Designing a minibinder against a cupin barrel protein

The starting design is a 68-residue minibinder with three helices, and modelling cannot say reliably where it sits on its target, a cupin 2 conserved barrel domain-containing protein. All structures and binding outcomes here are computed, and none has been measured.

Target sequence: MSLPSMQKANLDVIPLDTHGKISKQTAELHGVAVTKVTFNPGARWSTDLRDYAGTSSCELPHVALVLSGTLAVRMDDGSEERFSKNDIMMLPPGHDAWCEGDQPAVFVEFSRGGEYYDDQKR

Starting binder: SMTFDEIKREIERLADEADELDRADSDDPNSPPARLRREGMALMRQAREQGMSFGELLELARVMGRFI

This is the structural model for those sequences.
Amino acid sequence: MSLPSMQKANLDVIPLDTHGKISKQTAELHGVAVTKVTFNPGARWSTDLRDYAGTSSCELPHVALVLSGTLAVRMDDGSEERFSKNDIMMLPPGHDAWCEGDQPAVFVEFSRGGEYYDDQKR
Amino acid sequence: SMTFDEIKREIERLADEADELDRADSDDPNSPPARLRREGMALMRQAREQGMSFGELLELARVMGRFI
Repeated sequence: MSLPSMQKANLDVIPLDTHGKISKQTAELHGVAVTKVTFNPGARWSTDLRDYAGTSSCELPHVALVLSGTLAVRMDDGSEERFSKNDIMMLPPGHDAWCEGDQPAVFVEFSRGGEYYDDQKR
Repeated sequence: SMTFDEIKREIERLADEADELDRADSDDPNSPPARLRREGMALMRQAREQGMSFGELLELARVMGRFI
């Protein structure tokens, strides 16, 4: 029986996965995916990621911490909010988002990239 | 309509299919990886429209992370 070991990753050295003006850097640590997302000035999900996702709005939920800049979000129902440094975002499915201002909007979200434990049966 | 378990199973099936694919050229909208992304996103939309809780949506999104 082995004990879990510490893992470390520095997202700044991971190559950017770029779609238009939006970039992502993802590391997996013990099955947890951690993604740093950058919306450069002028970036908008509906412009830069919509064709990749294949939907008119982002249908993924998000829980994320904003590190810098300002991300503006519009939900399908028309409500809007802005998130800046140290704000935590909880975004339900059905939204668009864009970088506001001339500073990149940067945030980090945590998700598990697969099963918590090896190959659990359904 | 589908239950949470049925939607989760469908997303898991998409993820299993994606594990068998070469991920080259995933930006081509006619590629198999692009098709799987669209199918997964449609299932997420269906879950939202059926009123699944945020916790349920986060669990489905966790499985989507295998191939998005």

Each step makes substitutions in the working design, the best binder so far, and is compared with it.

Step 1. Problem: How would R45→E + R62→E change the interaction with the target? Solution: It is predicted to weaken it. Two positive side chains, in helices 2 and 3, become negative. Neither design has a reliable placement, so the loss cannot be traced to either charge reversal. The starting design stays.

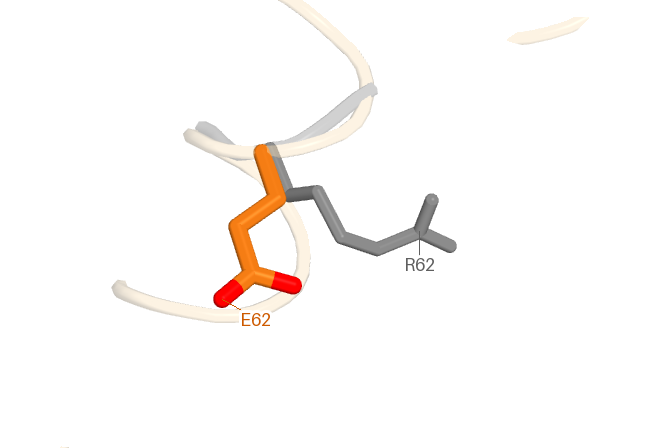
R62→E, with the old binder laid onto the new pose, the old side chain gray and the new one orange; target residues, otherwise blue, are too distant to draw. Dashes in these pictures mark polar contacts in a single prediction; the text goes by what most predictions agree on, which may be fewer bonds.

Step 2. Problem: After M64→W, how well does this binder bind? Solution: Less well than before, by prediction. A flexible methionine in helix 3 becomes a bulky, rigid tryptophan. The binder still finds no definite seat, leaving no contacts to explain the result, and the substitution is dropped.

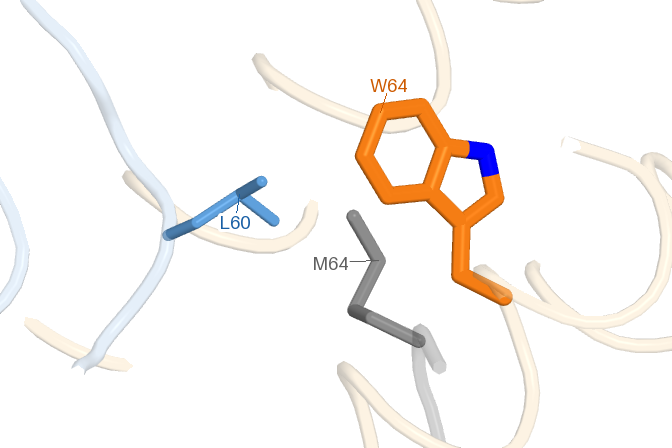
M64→W beside target L60.

Step 3. Problem: Would the M41→Y + M64→Y variant hurt the binder's grip? Solution: Yes, it is expected to weaken binding. Helices 2 and 3 each trade a methionine for an aromatic ring. With the docking still uncertain, neither tyrosine can be singled out, and neither is kept.

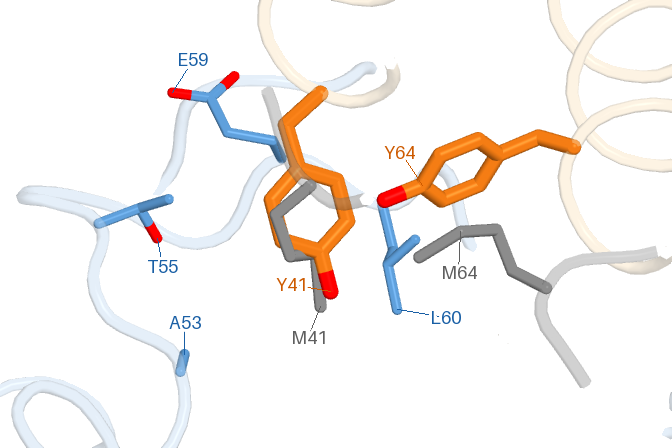
M41→Y + M64→Y with target A53, T55, E59 and L60.

Step 4. Problem: Is binding diminished in the D16→W + R66→I variant? Solution: Yes, predicted binding is diminished. Charged residues in helices 1 and 3 become hydrophobic. Such side chains generally help when they have somewhere to bury themselves, but no dependable interface emerges here. Both are discarded.

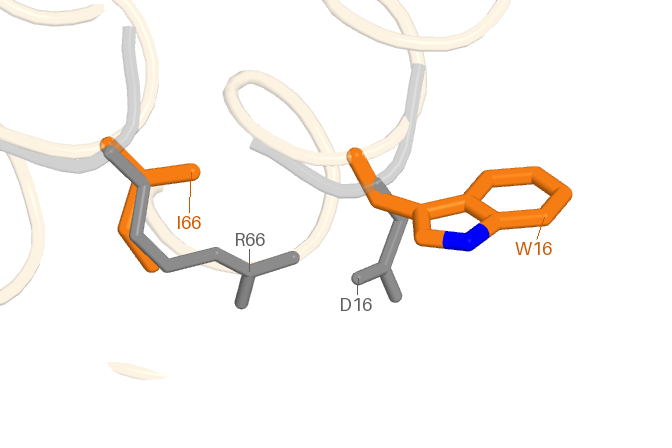
D16→W + R66→I, with the old binder laid onto the new pose and no target residue near enough to draw.

Step 5. Problem: How would E12→D + S26→D change the interaction? Solution: The prediction is that it likely wouldn't. This variant can be placed on the target, with the binder's loop residue D26 against target Y52 and D12, in helix 1, making no lasting contact. That placement brings no clear advantage, so the starting design remains.

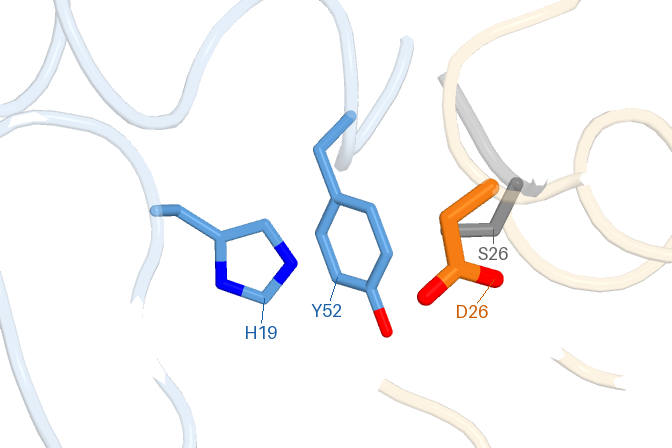
S26→D near target H19 and Y52, with the old binder laid onto the new pose.

Step 6. Problem: After E12→K, how well does this binder bind? Solution: Less well, according to the model. The substitution reverses a charge in helix 1, but without a trustworthy placement the cause of the loss is unclear. E12 stays.

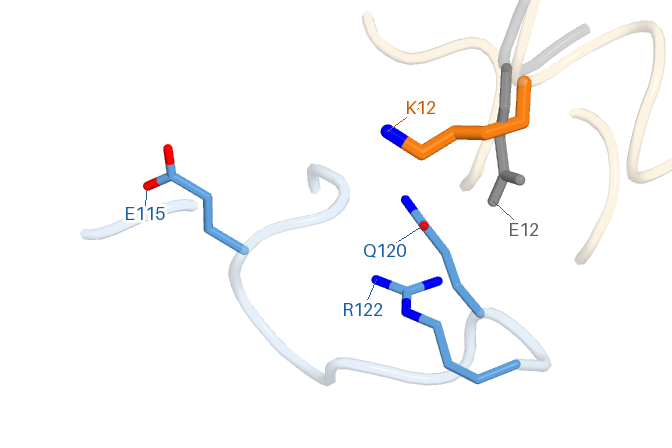
E12→K with target E115, Q120 and R122.

Step 7. Problem: Would G65→R hurt the binder's grip? Solution: No, predicted binding holds steady. Helix 3 gains a long, positive side chain where it had none, yet the binder's position remains unresolved. The substitution is not carried forward.

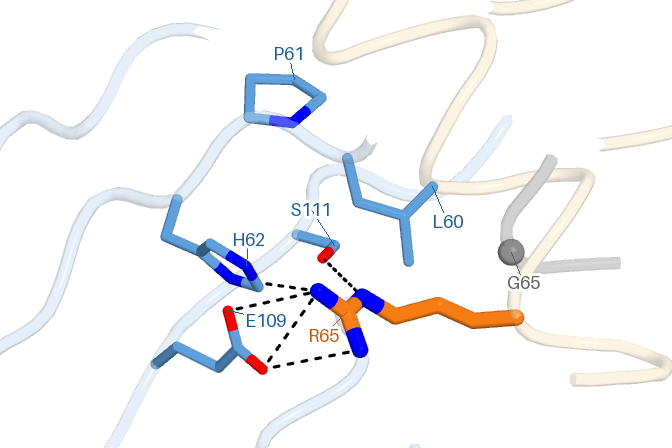
G65→R with target L60, P61, H62, E109 and S111.

Step 8. Problem: Is binding diminished in the E12→K + R37→H variant? Solution: No, it is computed to be about the same. Since E12→K alone does worse, the smaller, mostly neutral histidine in helix 2 may offset it, though no reliable contacts show how. Neither is adopted.

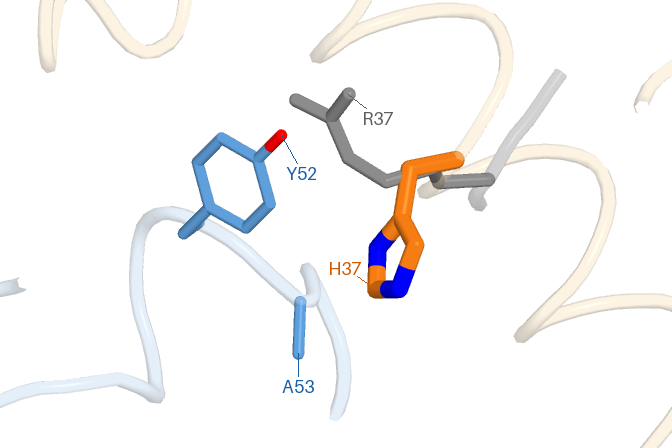
R37→H with target Y52 and A53.

Step 9. Problem: How would L57→A change the interaction? Solution: It is predicted to strengthen it greatly. The previously unsettled binder takes a definite position, with A57 in helix 3 resting against target P61 and P93. Alanine's lone methyl group probably lets the helix approach these rigid proline rings more closely than leucine allows. This becomes the working design.

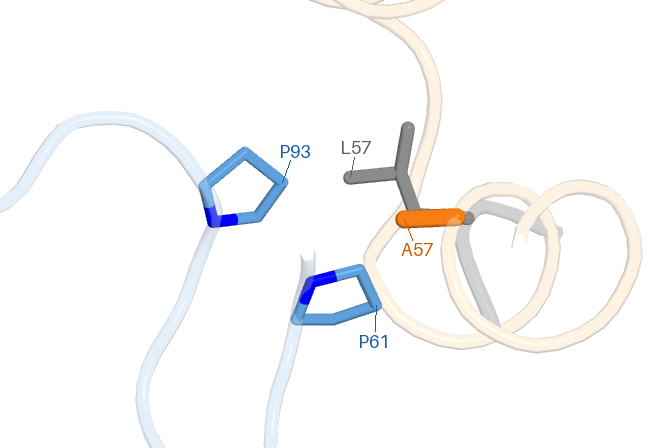
L57→A with target P61 and P93.

Step 10. Problem: After M41→Y, how well does this binder bind? Solution: Better than before, by prediction. In helix 2, tyrosine lies against target A53 and L60, as methionine did, and the backbone of binder I68 gains a hydrogen bond to target Y52. A flat ring may cover this small hydrophobic patch better than a flexible chain. Y41 is kept; its earlier appearance in step 3 came with M64→Y and without A57.

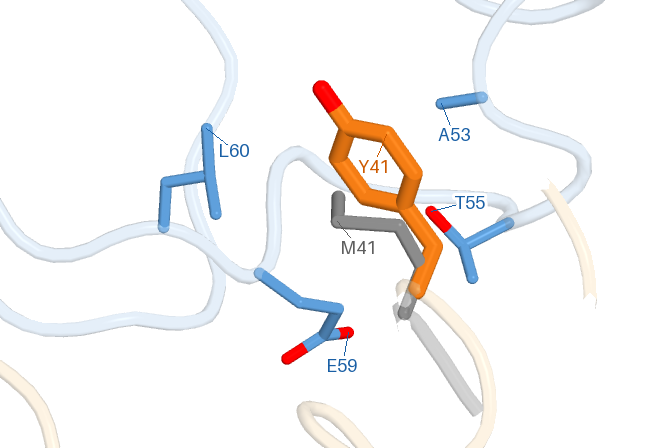
M41→Y with target A53, T55, E59 and L60.

Step 11. Problem: Would the Q50→E + G55→E variant hurt the binder's grip? Solution: No, it is expected to improve it. Neither position, in helices 2 and 3 respectively, touches the target consistently before or after. Elsewhere, binder M44 now meets target L60, and binder R62 hydrogen-bonds to the backbone of target R112. The benefit may be indirect, perhaps because glutamate favors a helix more than glycine does, but the two substitutions are not tested apart. Both are kept.

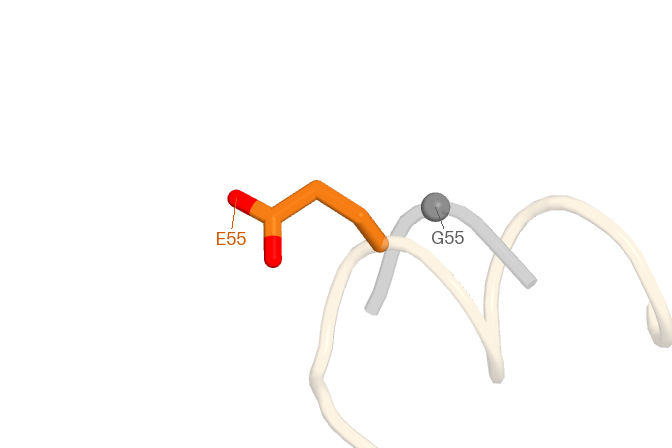
G55→E, with no target residue near enough to draw.

Step 12. Problem: Is binding diminished in the A57→Q variant? Solution: Yes, predicted binding falls sharply. Alanine nestles against target P61 and P93, whereas with glutamine the binder can no longer be placed reliably. A longer, polar side chain probably does not fit this tight, nonpolar spot. A57 stays.

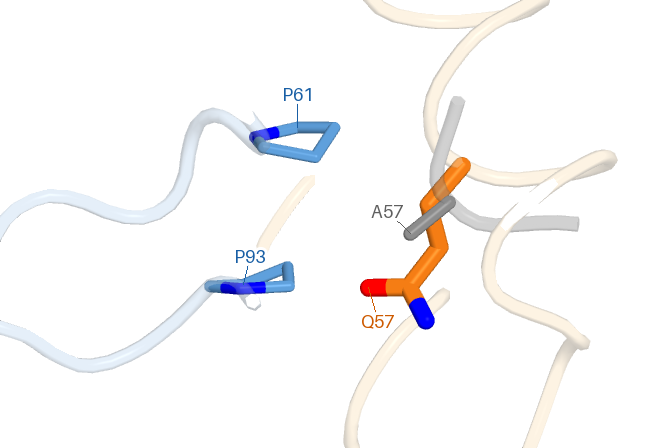
A57→Q with target P61 and P93.

Step 13. Problem: How would Y41→H + I68→D change the interaction? Solution: In the model, it strengthens it. Histidine keeps a ring against target A53 and L60. At the binder's tail, I68 leaned on target L60, while D68 hydrogen-bonds to target Y52, a natural partner for a carboxylate. Binder M64 now reaches L60, although the contacts that M44 and R62 gained in step 11 disappear. Either substitution could account for the gain, and both join the working design.

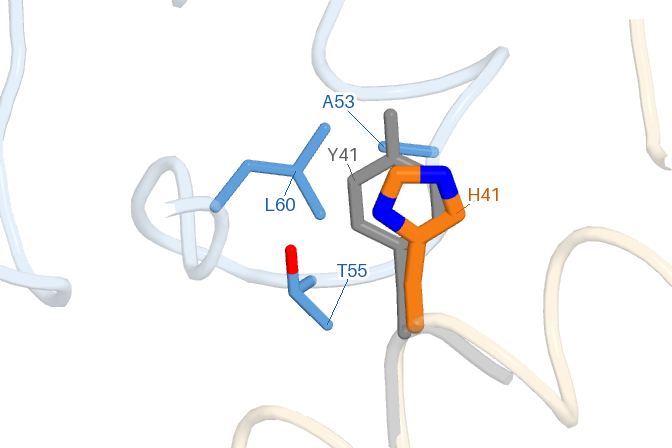
Y41→H with target A53, T55 and L60.

Step 14. Problem: After R48→I + R62→H, how well does this binder bind? Solution: Far less well, by prediction. Binder R48, in helix 2, forms salt bridges with target E59 and D76 and lies against P93 and G94. Binder R62, in helix 3, only grazes target R112, Y116 and Y117. With both replaced, the docking becomes uncertain. Losing R48 is the likelier cause, since isoleucine cannot pair with acidic groups, but no variant isolates it. Both arginines stay.

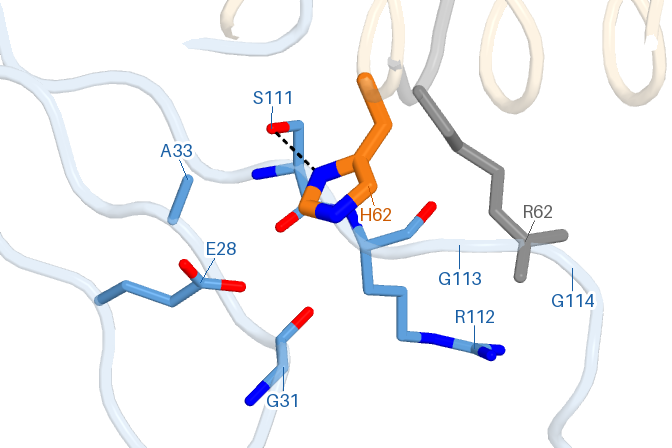
R62→H with target E28, G31, A33 and S111 through G114.

Step 15. Problem: Would the K8→A + A57→L variant hurt the binder's grip? Solution: Yes, it is expected to weaken binding. Position 8, in helix 1, makes no stable contact either way. Leucine at 57 keeps target P93 but loses P61, while binder R45 loses its salt bridge to target E59 and binder R48 leaves target G94. Together with steps 9 and 12, this suggests that bulk at 57 wedges the surfaces apart, although K8→A may contribute. Neither is kept.

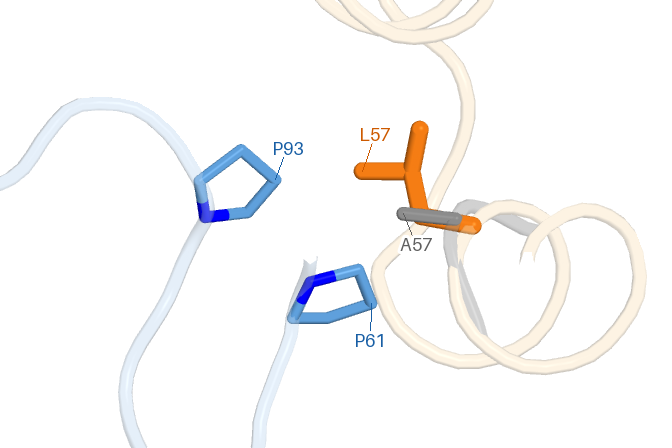
A57→L with target P61 and P93.

Step 16. Problem: Is binding diminished in the H41→M + F54→L variant? Solution: Yes, computed binding is diminished. Methionine retains target A53 and L60 and adds E59. In helix 3, F54 spans target P61, V63, M90 and P92, but the smaller leucine reaches only the last two. Binder R37 loses its hydrogen bond to the target's Y52 backbone, and binder M44 and R48 lose touch with target E59 and G94, respectively. Although binder R38 gains contact with Y52, like charges also draw close: binder D27 to target D17, and binder R37 to target K24. The interface appears to shift, and either substitution could be responsible. Both are dropped.

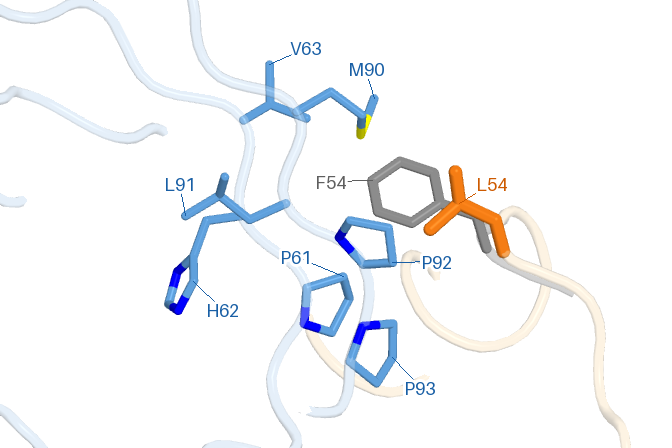
F54→L with target P61, H62, V63 and M90 through P93.

The best design overall comes from step 13 and carries M41→H + Q50→E + G55→E + L57→A + I68→D relative to the start. It is predicted to bind far better than the starting design, through a confidently modelled interface.

Final binder: SMTFDEIKREIERLADEADELDRADSDDPNSPPARLRREGHALMRQAREEGMSFEEALELARVMGRFD

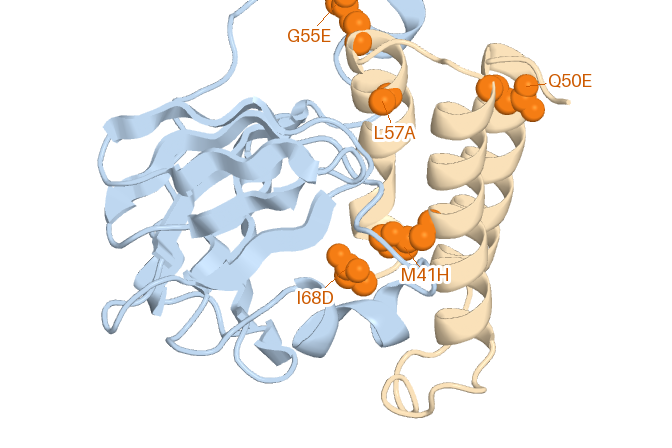
The whole final complex, with the target pale blue, the binder pale orange and the side chains that differ from the start as orange spheres.

What does this target want from a binder? The predictions most clearly favor a small side chain, alanine, at binder position 57, facing target P61 and P93. Around it, helix 3 supplies a nonpolar face: L58 and A61 meet target P61, M64 meets target L60, and the broad ring of F54 covers target P61, V63, M90 and P92.

Along helix 2, the favored design offers positive charge, with R45 pairing with target E59 and R48 with both E59 and D76. A ring at binder position 41, histidine or tyrosine, appears to suit target A53 and L60 once A57 is present. Binder R38 and M44 add packing against target G54 and E59, while binder R37 and D68 hydrogen-bond to target Y52. Away from the interface, glutamates at binder positions 50 and 55 are favored as a pair.

The predictions argue against leucine or glutamine at 57. They also caution against removing the charge at 48 or the rings at 41 and 54, although that evidence comes largely from paired substitutions.